A cysteine in an exposed loop, one of several clustered at the start of a helix, marks the binding site on the target, a heavy-metal-associated domain-containing protein from Eubacteriales. The binder is a nanobody, and both chains are numbered sequentially. All structures and binding outcomes here come from computation, not measurement.

Target: MRVFMSKQYLLEGLCCEKCAAKIEKGINQLGGVQKAAVDPETTILSIDFKPDATADSLFEEIKKIVETNDPDVVIKNGVA

Starting nanobody: QVQLVESGGGLVQAGGSLRLSCGASGTTSIPDGMGWYRQASGKQRELVASIWRSGRIRYADSVKGRFTISRDNAKNTVYLQMNSLKPEDTAVYYCKAVDVDDDSSYHYWGQGTQVTVSS

Co-folded model of the target and the binder:
């Protein structure tokens, strides 16, 4: 039985649908990510991690992918 | 290459209104995204409002209900109507445009226009 960890981030300043799609694609290609989605209506990035990965261990890689595709986005913890 | 020119900034008393304009030249196509950012002295640049090619609009929480972004596609111009202005709205306001293709994202910035709100 596998236990997945999930995390949501607000991509404050996300500027277009194509920007969202590039970020989603890049994060889905990271080792340790089971599934990622960017919702263009809310600008929330949702990530399900594989059992051996954590949000903290991958955060710098996630941040780099977001900034590469939209350098003006500020990543905030979007879970309330 | 796209060039962005902002206008409409200035000095205004609290409670007043200003309308910013940003004209895009060097292209006849609508960018994938356009919007306004602002930077107050000593602070990080922050999103104010954006409008995407699809018509989707985003606002910063601090300006919802007071600011309105709109776009005139025929003029390739985006507007920011700023009502009920407060001293904390004082900043340089920058227009931004984004075009995305399969290989790259292209981000363009205007030179900025100063908005000063006095109490």
């Amino acid at each position: 039985m596998r236990v997945f960890m999930s995390k949501q981030y607000l991509l404050e300043g996300l500027c277009c649908e194509k920007c969202a799609a590039k970020i989603e694609k890049g994060i889905n290609q990271l080792g340790g990510v089971q599934k990622a989605a960017v919702d263009p209506e809310t600008t929330i990035l949702s990530i399900d991690f594989k059992p051996d990965a954590t949000a903290d261990s991958l955060f710098e890689e996630i941040k780099k992918i977001v900034e590469t595709n939209d350098p003006d986005v500020v990543i905030k913890n979007g879970v309330a | 290459q796209v060039q962005l020119v902002e206008s409409g900034g200035g000095l205004v008393q609290a409670g007043g209104s200003l309308r910013l304009s940003c004209g895009a030249s060097g292209t006849t196509s609508i960018p994938d995204g356009m919007g306004w950012y602002r930077q107050a002295s000593g602070k990080q640049r922050e999103l104010v409002a954006s409008i995407w090619r699809s018509g989707r609009i985003r606002y910063a929480d601090s300006v919802k209900g007071r600011f309105t972004i709109s776009r005139d596609n025929a003029k390739n111009t985006v507007y920011l109507q700023m009502n009920s202005l407060k001293p904390e709205d004082t900043a340089v306001y920058y227009c931004k445009a984004v075009d995305v293709d399969d290989d790259s994202s292209y981000h363009y910035w205007g030179q900025g226009t100063q908005v000063t709100v006095s109490s």

Initially, the binder's CDR2 covers target residues L14 to E17 and the loop around P40. Its CDR3 runs along the target's K18 and K22 and reaches N69 to D72. Each step applies swaps to the reference, the best design so far.

Step 1 combines W52A, R56K, S104Q and S105Q, and there is reason to expect weaker binding. In CDR2, W52 lies across target L14 to E17, P40 and T43, while R56 forms salt bridges with target E17 and E41. The CDR3 serines are peripheral. The variant cannot be placed reliably, plausibly because alanine removes the broad indole surface, though no swap is isolated.

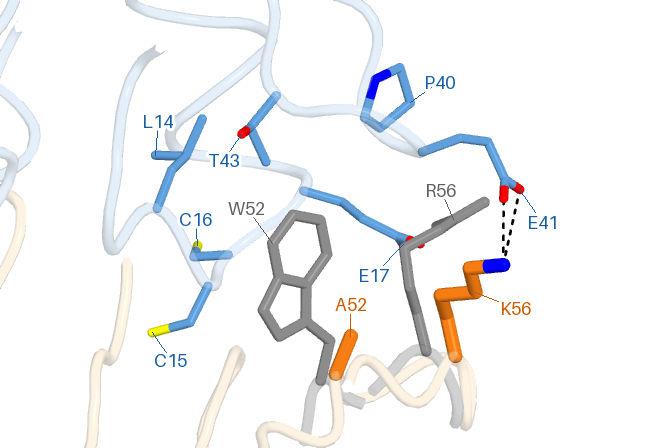
W52A and R56K beside target L14 to E17, P40, E41 and T43, with old side chains gray, new ones orange and target residues blue. In every panel, a dashed line is a polar contact in that particular model; some don't hold up in repeat predictions, and the text doesn't count them.

In step 2, the D32N, G33A, R56D, R58Y variant's predicted affinity decreases, and its pose is uncertain. D32 in CDR1 gives up the charge that pairs with target K18, while aspartate at 56 would face the acidic E17 and E41. Either could hurt, as could enlarging G33 or losing R58's hydrogen bond to the target E41 backbone.

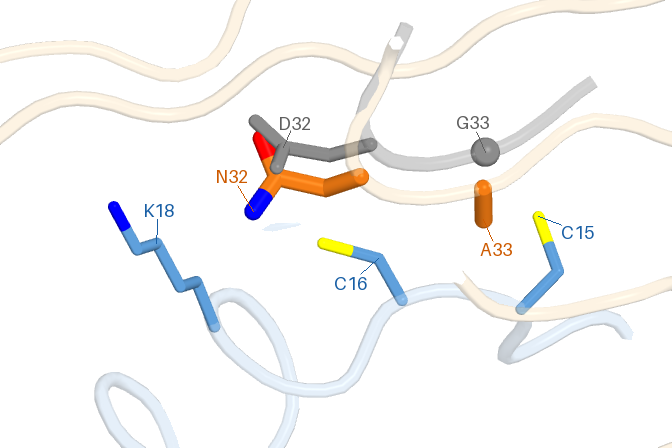
D32N and G33A near target C15, C16 and K18.

Step 3 sets D102N against the reference, and modelled binding is indistinguishable. This CDR3 residue's backbone hydrogen bond to target K22 fades to a glancing contact, while R56 gains packing on target E41. The charge at 102 seems dispensable, but the swap is not kept.

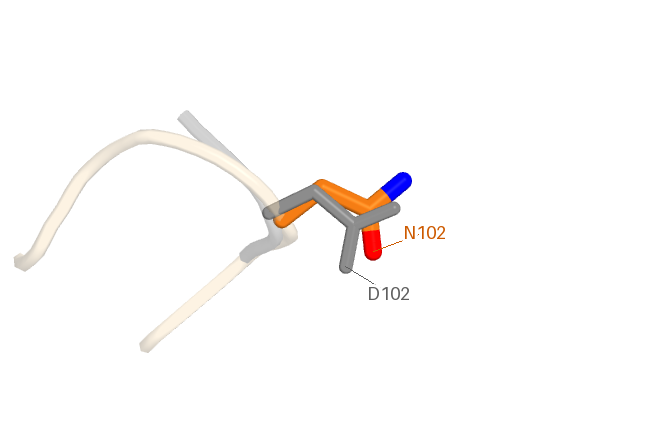
D102N, with no target residue near enough to draw.

When G33D is introduced in step 4, predicted binding declines. G33 in CDR1 just brushes target C15 and C16, and the variant has no dependable pose. The spot probably lacks room for a side chain, particularly a charged one.

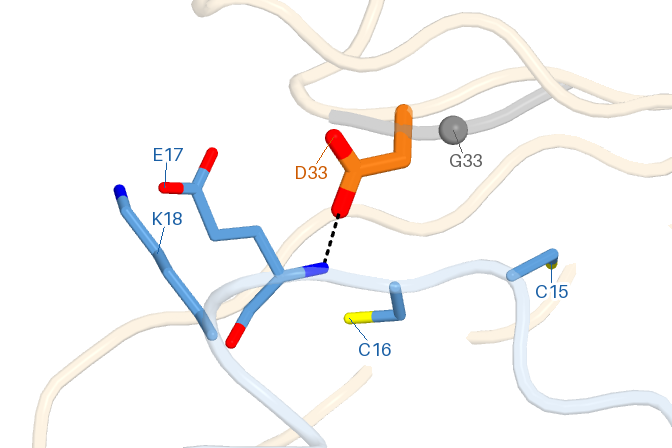
G33D beside target C15, C16, E17 and K18.

In the presence of M34V, in step 5, computed binding appears enhanced. M34 has no consistent target contact, valine only grazes target C15, and binder V98 loses its packing there. The contacts do not explain the gain, which may reflect how CDR1 is supported. V34 enters the reference.

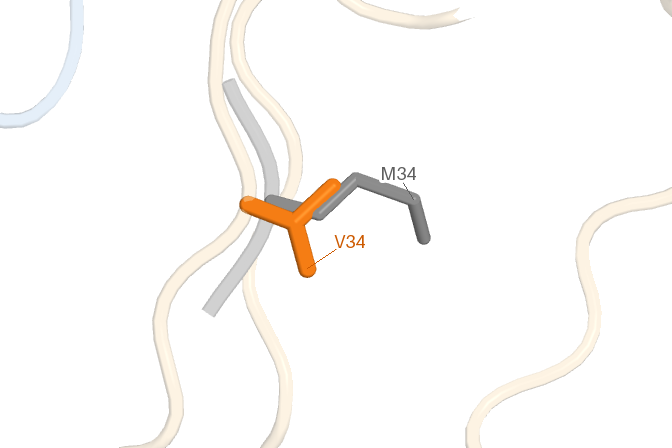
M34V, with no target residue within drawing range.

Step 6 brings G33S, V34M, R53G and R56H, which are expected to weaken binding. No reliable pose emerges. The set undoes the valine, fills position 33, removes R53's light touch on target E17 and replaces the arginine pairing with E17 and E41, so several causes are possible.

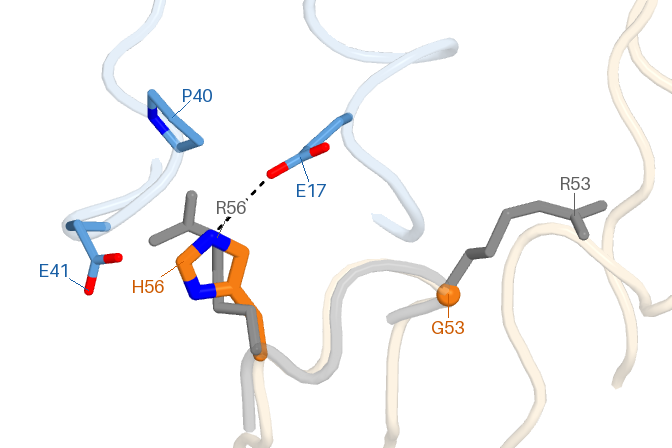
R56H and R53G near target E17, P40 and E41.

In step 7, the D32G, G33A, R56K variant's predicted affinity falls sharply, and its placement is unresolved. Lysine preserves the charge facing target E17 and E41, but glycine cannot pair with target K18, and alanine may crowd C15 and C16. Their shares cannot be separated.

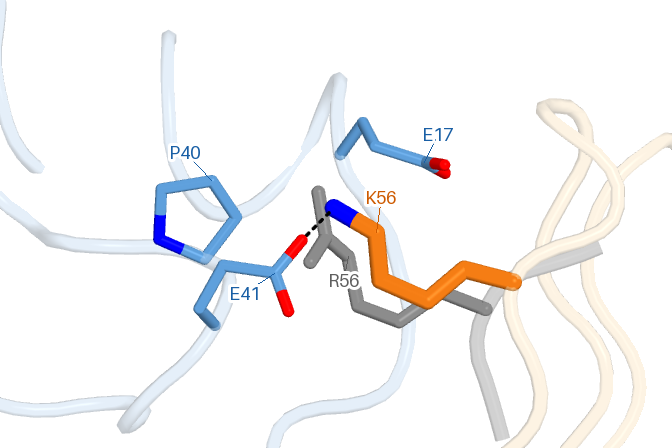
R56K facing target E17, P40 and E41.

Step 8 compares S105N with the reference and finds modelled binding about equal. Serine in CDR3 hydrogen-bonds to the target N69 backbone. The longer amide keeps that bond, packs on N69 and adds hydrogen bonds to target K22 and N69. These bring no evident gain, and the reference stands.

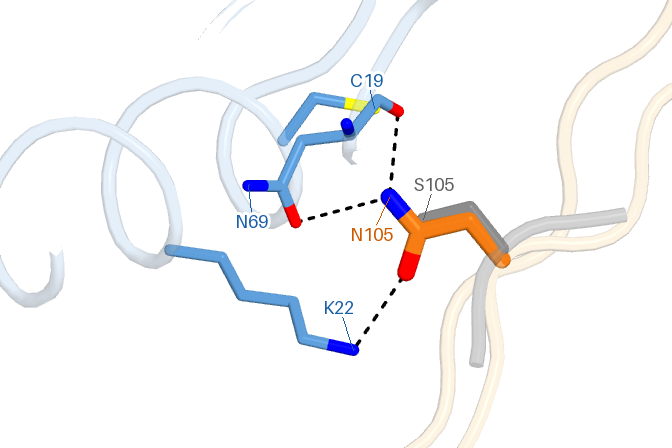
S105N among target C19, K22 and N69.

When D32T, S50T, R58S and D101T are introduced in step 9, predicted binding declines steeply, leaving no trustworthy pose. The side chains that engage target K18 and the E41 backbone are both replaced. S50 and D101 only skim the target, although threonine's branch could crowd position 50 near target L14 and C15.

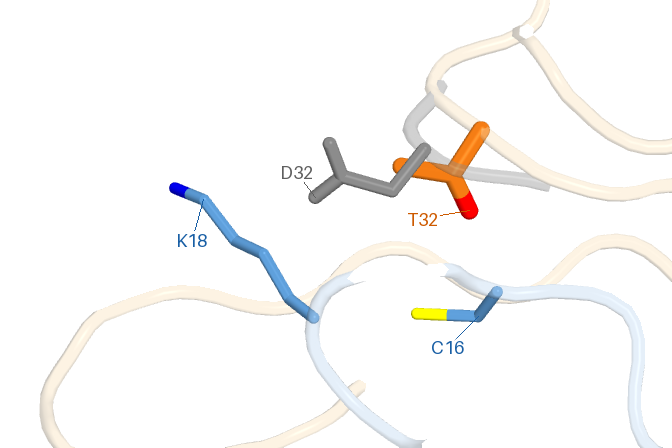
D32T next to target C16 and K18.

With R58N, in step 10, computed binding appears unaffected. Arginine in CDR2 bonds to the target E41 backbone and packs on T43, whereas asparagine merely brushes that loop. R56 also loses its salt bridge to target E17, while V98 gains packing on target C16. The arginine seems replaceable, but the swap is not adopted.

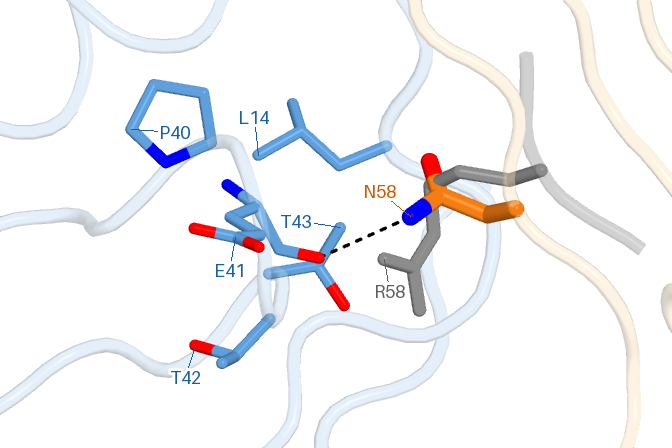
R58N near target L14 and P40 to T43.

Step 11 joins R56W, R58N, V100A and S105N, and there is reason to expect much stronger binding. W56 trades salt bridges for packing on target P40 and E41, where a flat ring suits proline and glutamate's methylenes. N58 hydrogen-bonds to the backbone of both. In CDR3, A100 drops valine's packing on target K22 but stays against K18, bonding to it through its own backbone, and N105 engages target K22 and N69.

Elsewhere, W52 gains the target L14 backbone and A20 while leaving T43, and D32 loses its salt bridge. Each asparagine is neutral alone, which points to W56, A100 or cooperation among the swaps. All four are carried forward.

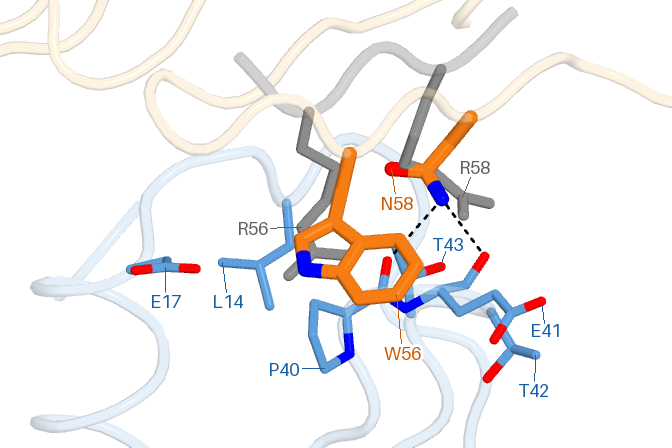
R58N and R56W against target L14, E17 and P40 to T43.

In step 12, the S50A, D103Y, S104R variant's predicted affinity increases. Position 50 in CDR2 still grazes target C15, and 103 and 104 in CDR3 still only skim target K22. Removing a hydroxyl near the cysteine might help, but the contacts offer no explanation. This becomes the reference.

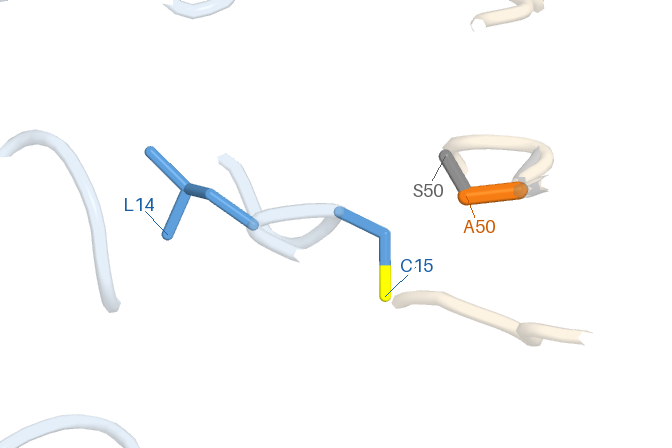
S50A beside target L14 and C15.

Step 13 sets G33Y, S54H, N58P and D101E against the reference, and modelled binding is far inferior. The pose is indeterminate. Tyrosine puts bulk beside target C15, proline cannot donate N58's hydrogen bonds, and histidine replaces the hydroxyl bonded to target E17. D101 bonds to target K22 through its backbone, so that swap is less obviously harmful.

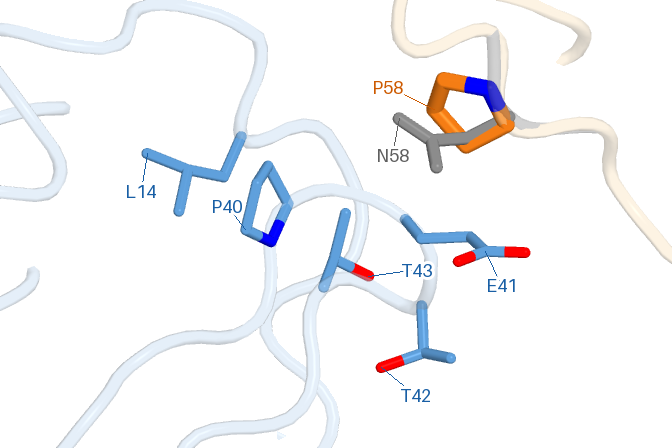
N58P, laid onto the earlier design's pose, with target L14 and P40 to T43.

When R53W is introduced in step 14, predicted binding holds steady. R53 in CDR2 has no lasting contact, and W53 bonds to target E17 only through its backbone. D32 regains its salt bridge to target K18 but leaves C16. The ring finds no packing partner, and the swap is not retained.

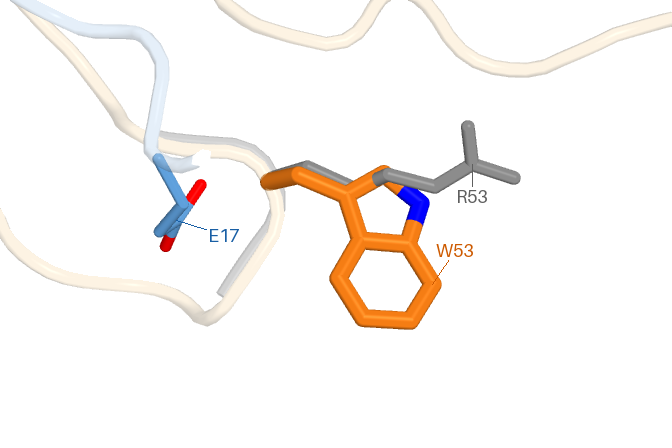
R53W near target E17.

In the presence of D32Q, Y103G and N105G, in step 15, computed binding appears diminished. Q32 keeps target C16 and adds packing on K18, and position 103 remains marginal. G105, however, loses asparagine's packing on target C19 and its bonds to K22 and N69, while D101 releases K22. A loosened CDR3 is a plausible cause.

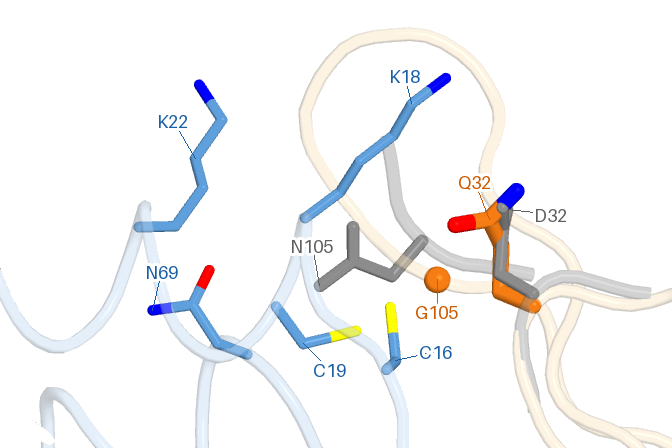
D32Q and N105G with target C16, K18, C19, K22 and N69.

Step 16 makes the single swap V98F, which is expected to weaken binding greatly. V98 in CDR3 packs on target C16, and the variant cannot be positioned with confidence. A phenyl ring is probably too large for the space beside the cysteines.

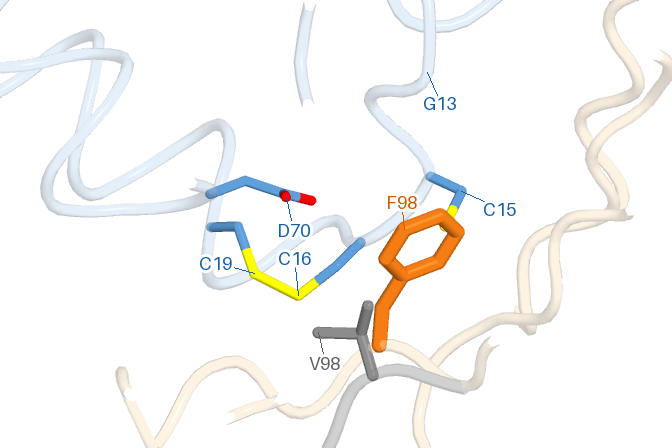
V98F, superimposed on the earlier design's pose, with target G13, C15, C16, C19 and D70.

In step 17, the V34T, R53K, N58T variant's predicted affinity drops markedly. Contacts at 34 and 53 stay minimal, but the shorter T58 loses the hydrogen bonds to the target P40 and E41 backbone and only brushes T43. That is the visible loss, although a polar residue at 34 could also unsettle CDR1.

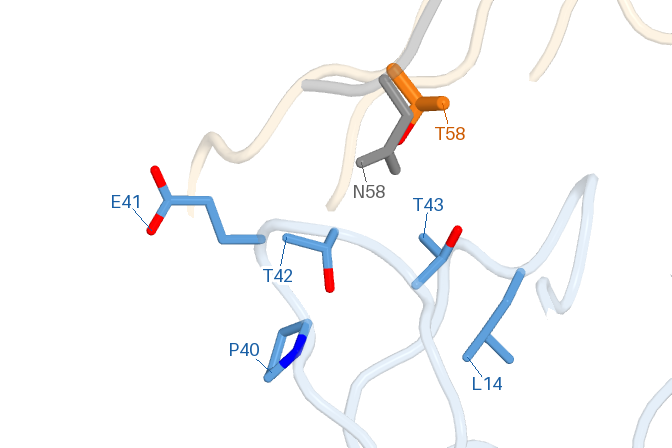
N58T beside target L14 and P40 to T43.

Step 18 compares the reversions W56R, A100V and R104S with the reference, and modelled binding is far inferior. R56 forms a salt bridge with target E41, V100 adds packing on target C16 and K22, and S104 stays peripheral. D32 pairs with target K18 again. Yet W52 loses the target L14 backbone and A20, and N105 leaves C19. The larger valine or the missing ring may keep the binder from seating closely.

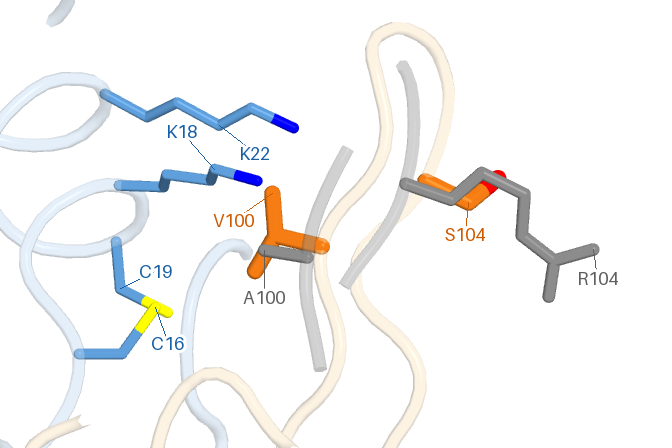
A100V and R104S near target C16, K18, C19 and K22.

The best design is that of step 12, carrying M34V, S50A, R56W, R58N, V100A, D103Y, S104R and S105N. It has a confidently modelled interface and is predicted to bind far better than the start.

Final nanobody: QVQLVESGGGLVQAGGSLRLSCGASGTTSIPDGVGWYRQASGKQRELVAAIWRSGWINYADSVKGRFTISRDNAKNTVYLQMNSLKPEDTAVYYCKAVDADDYRNYHYWGQGTQVTVSS

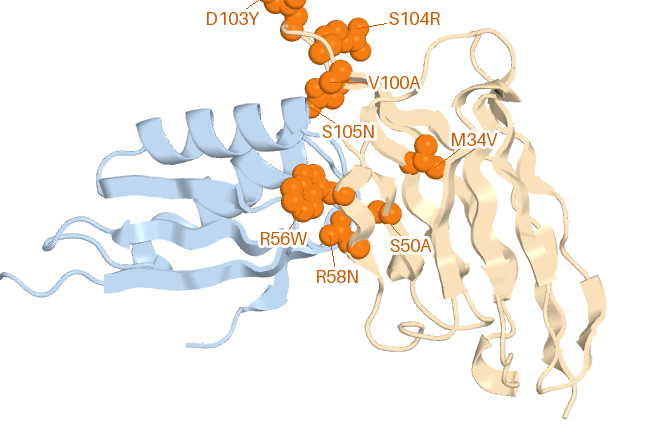
The whole final complex, with the target pale blue, the binder pale orange and side chains that differ from the start as orange spheres.

For this target, the predictions favor aromatic cover from CDR2, with W52 across target L14 to E17 and W56 on P40 and E41. They favor compact residues near the cysteine loop and helix (G33, V34, V98, A100), and hydrogen bonders reaching target E17 (S54), the P40 and E41 backbone (N58), and K22 and N69 (N105). Much of this rests on combined swaps. Binder K96 pairs with target D70 and D72, with H107 and W109 packing alongside, though these positions are untested. The clearest things to avoid are aspartate at 33 and a bulky ring at 98, and restoring salt bridges to target K18 or E41 is no substitute for a close fit.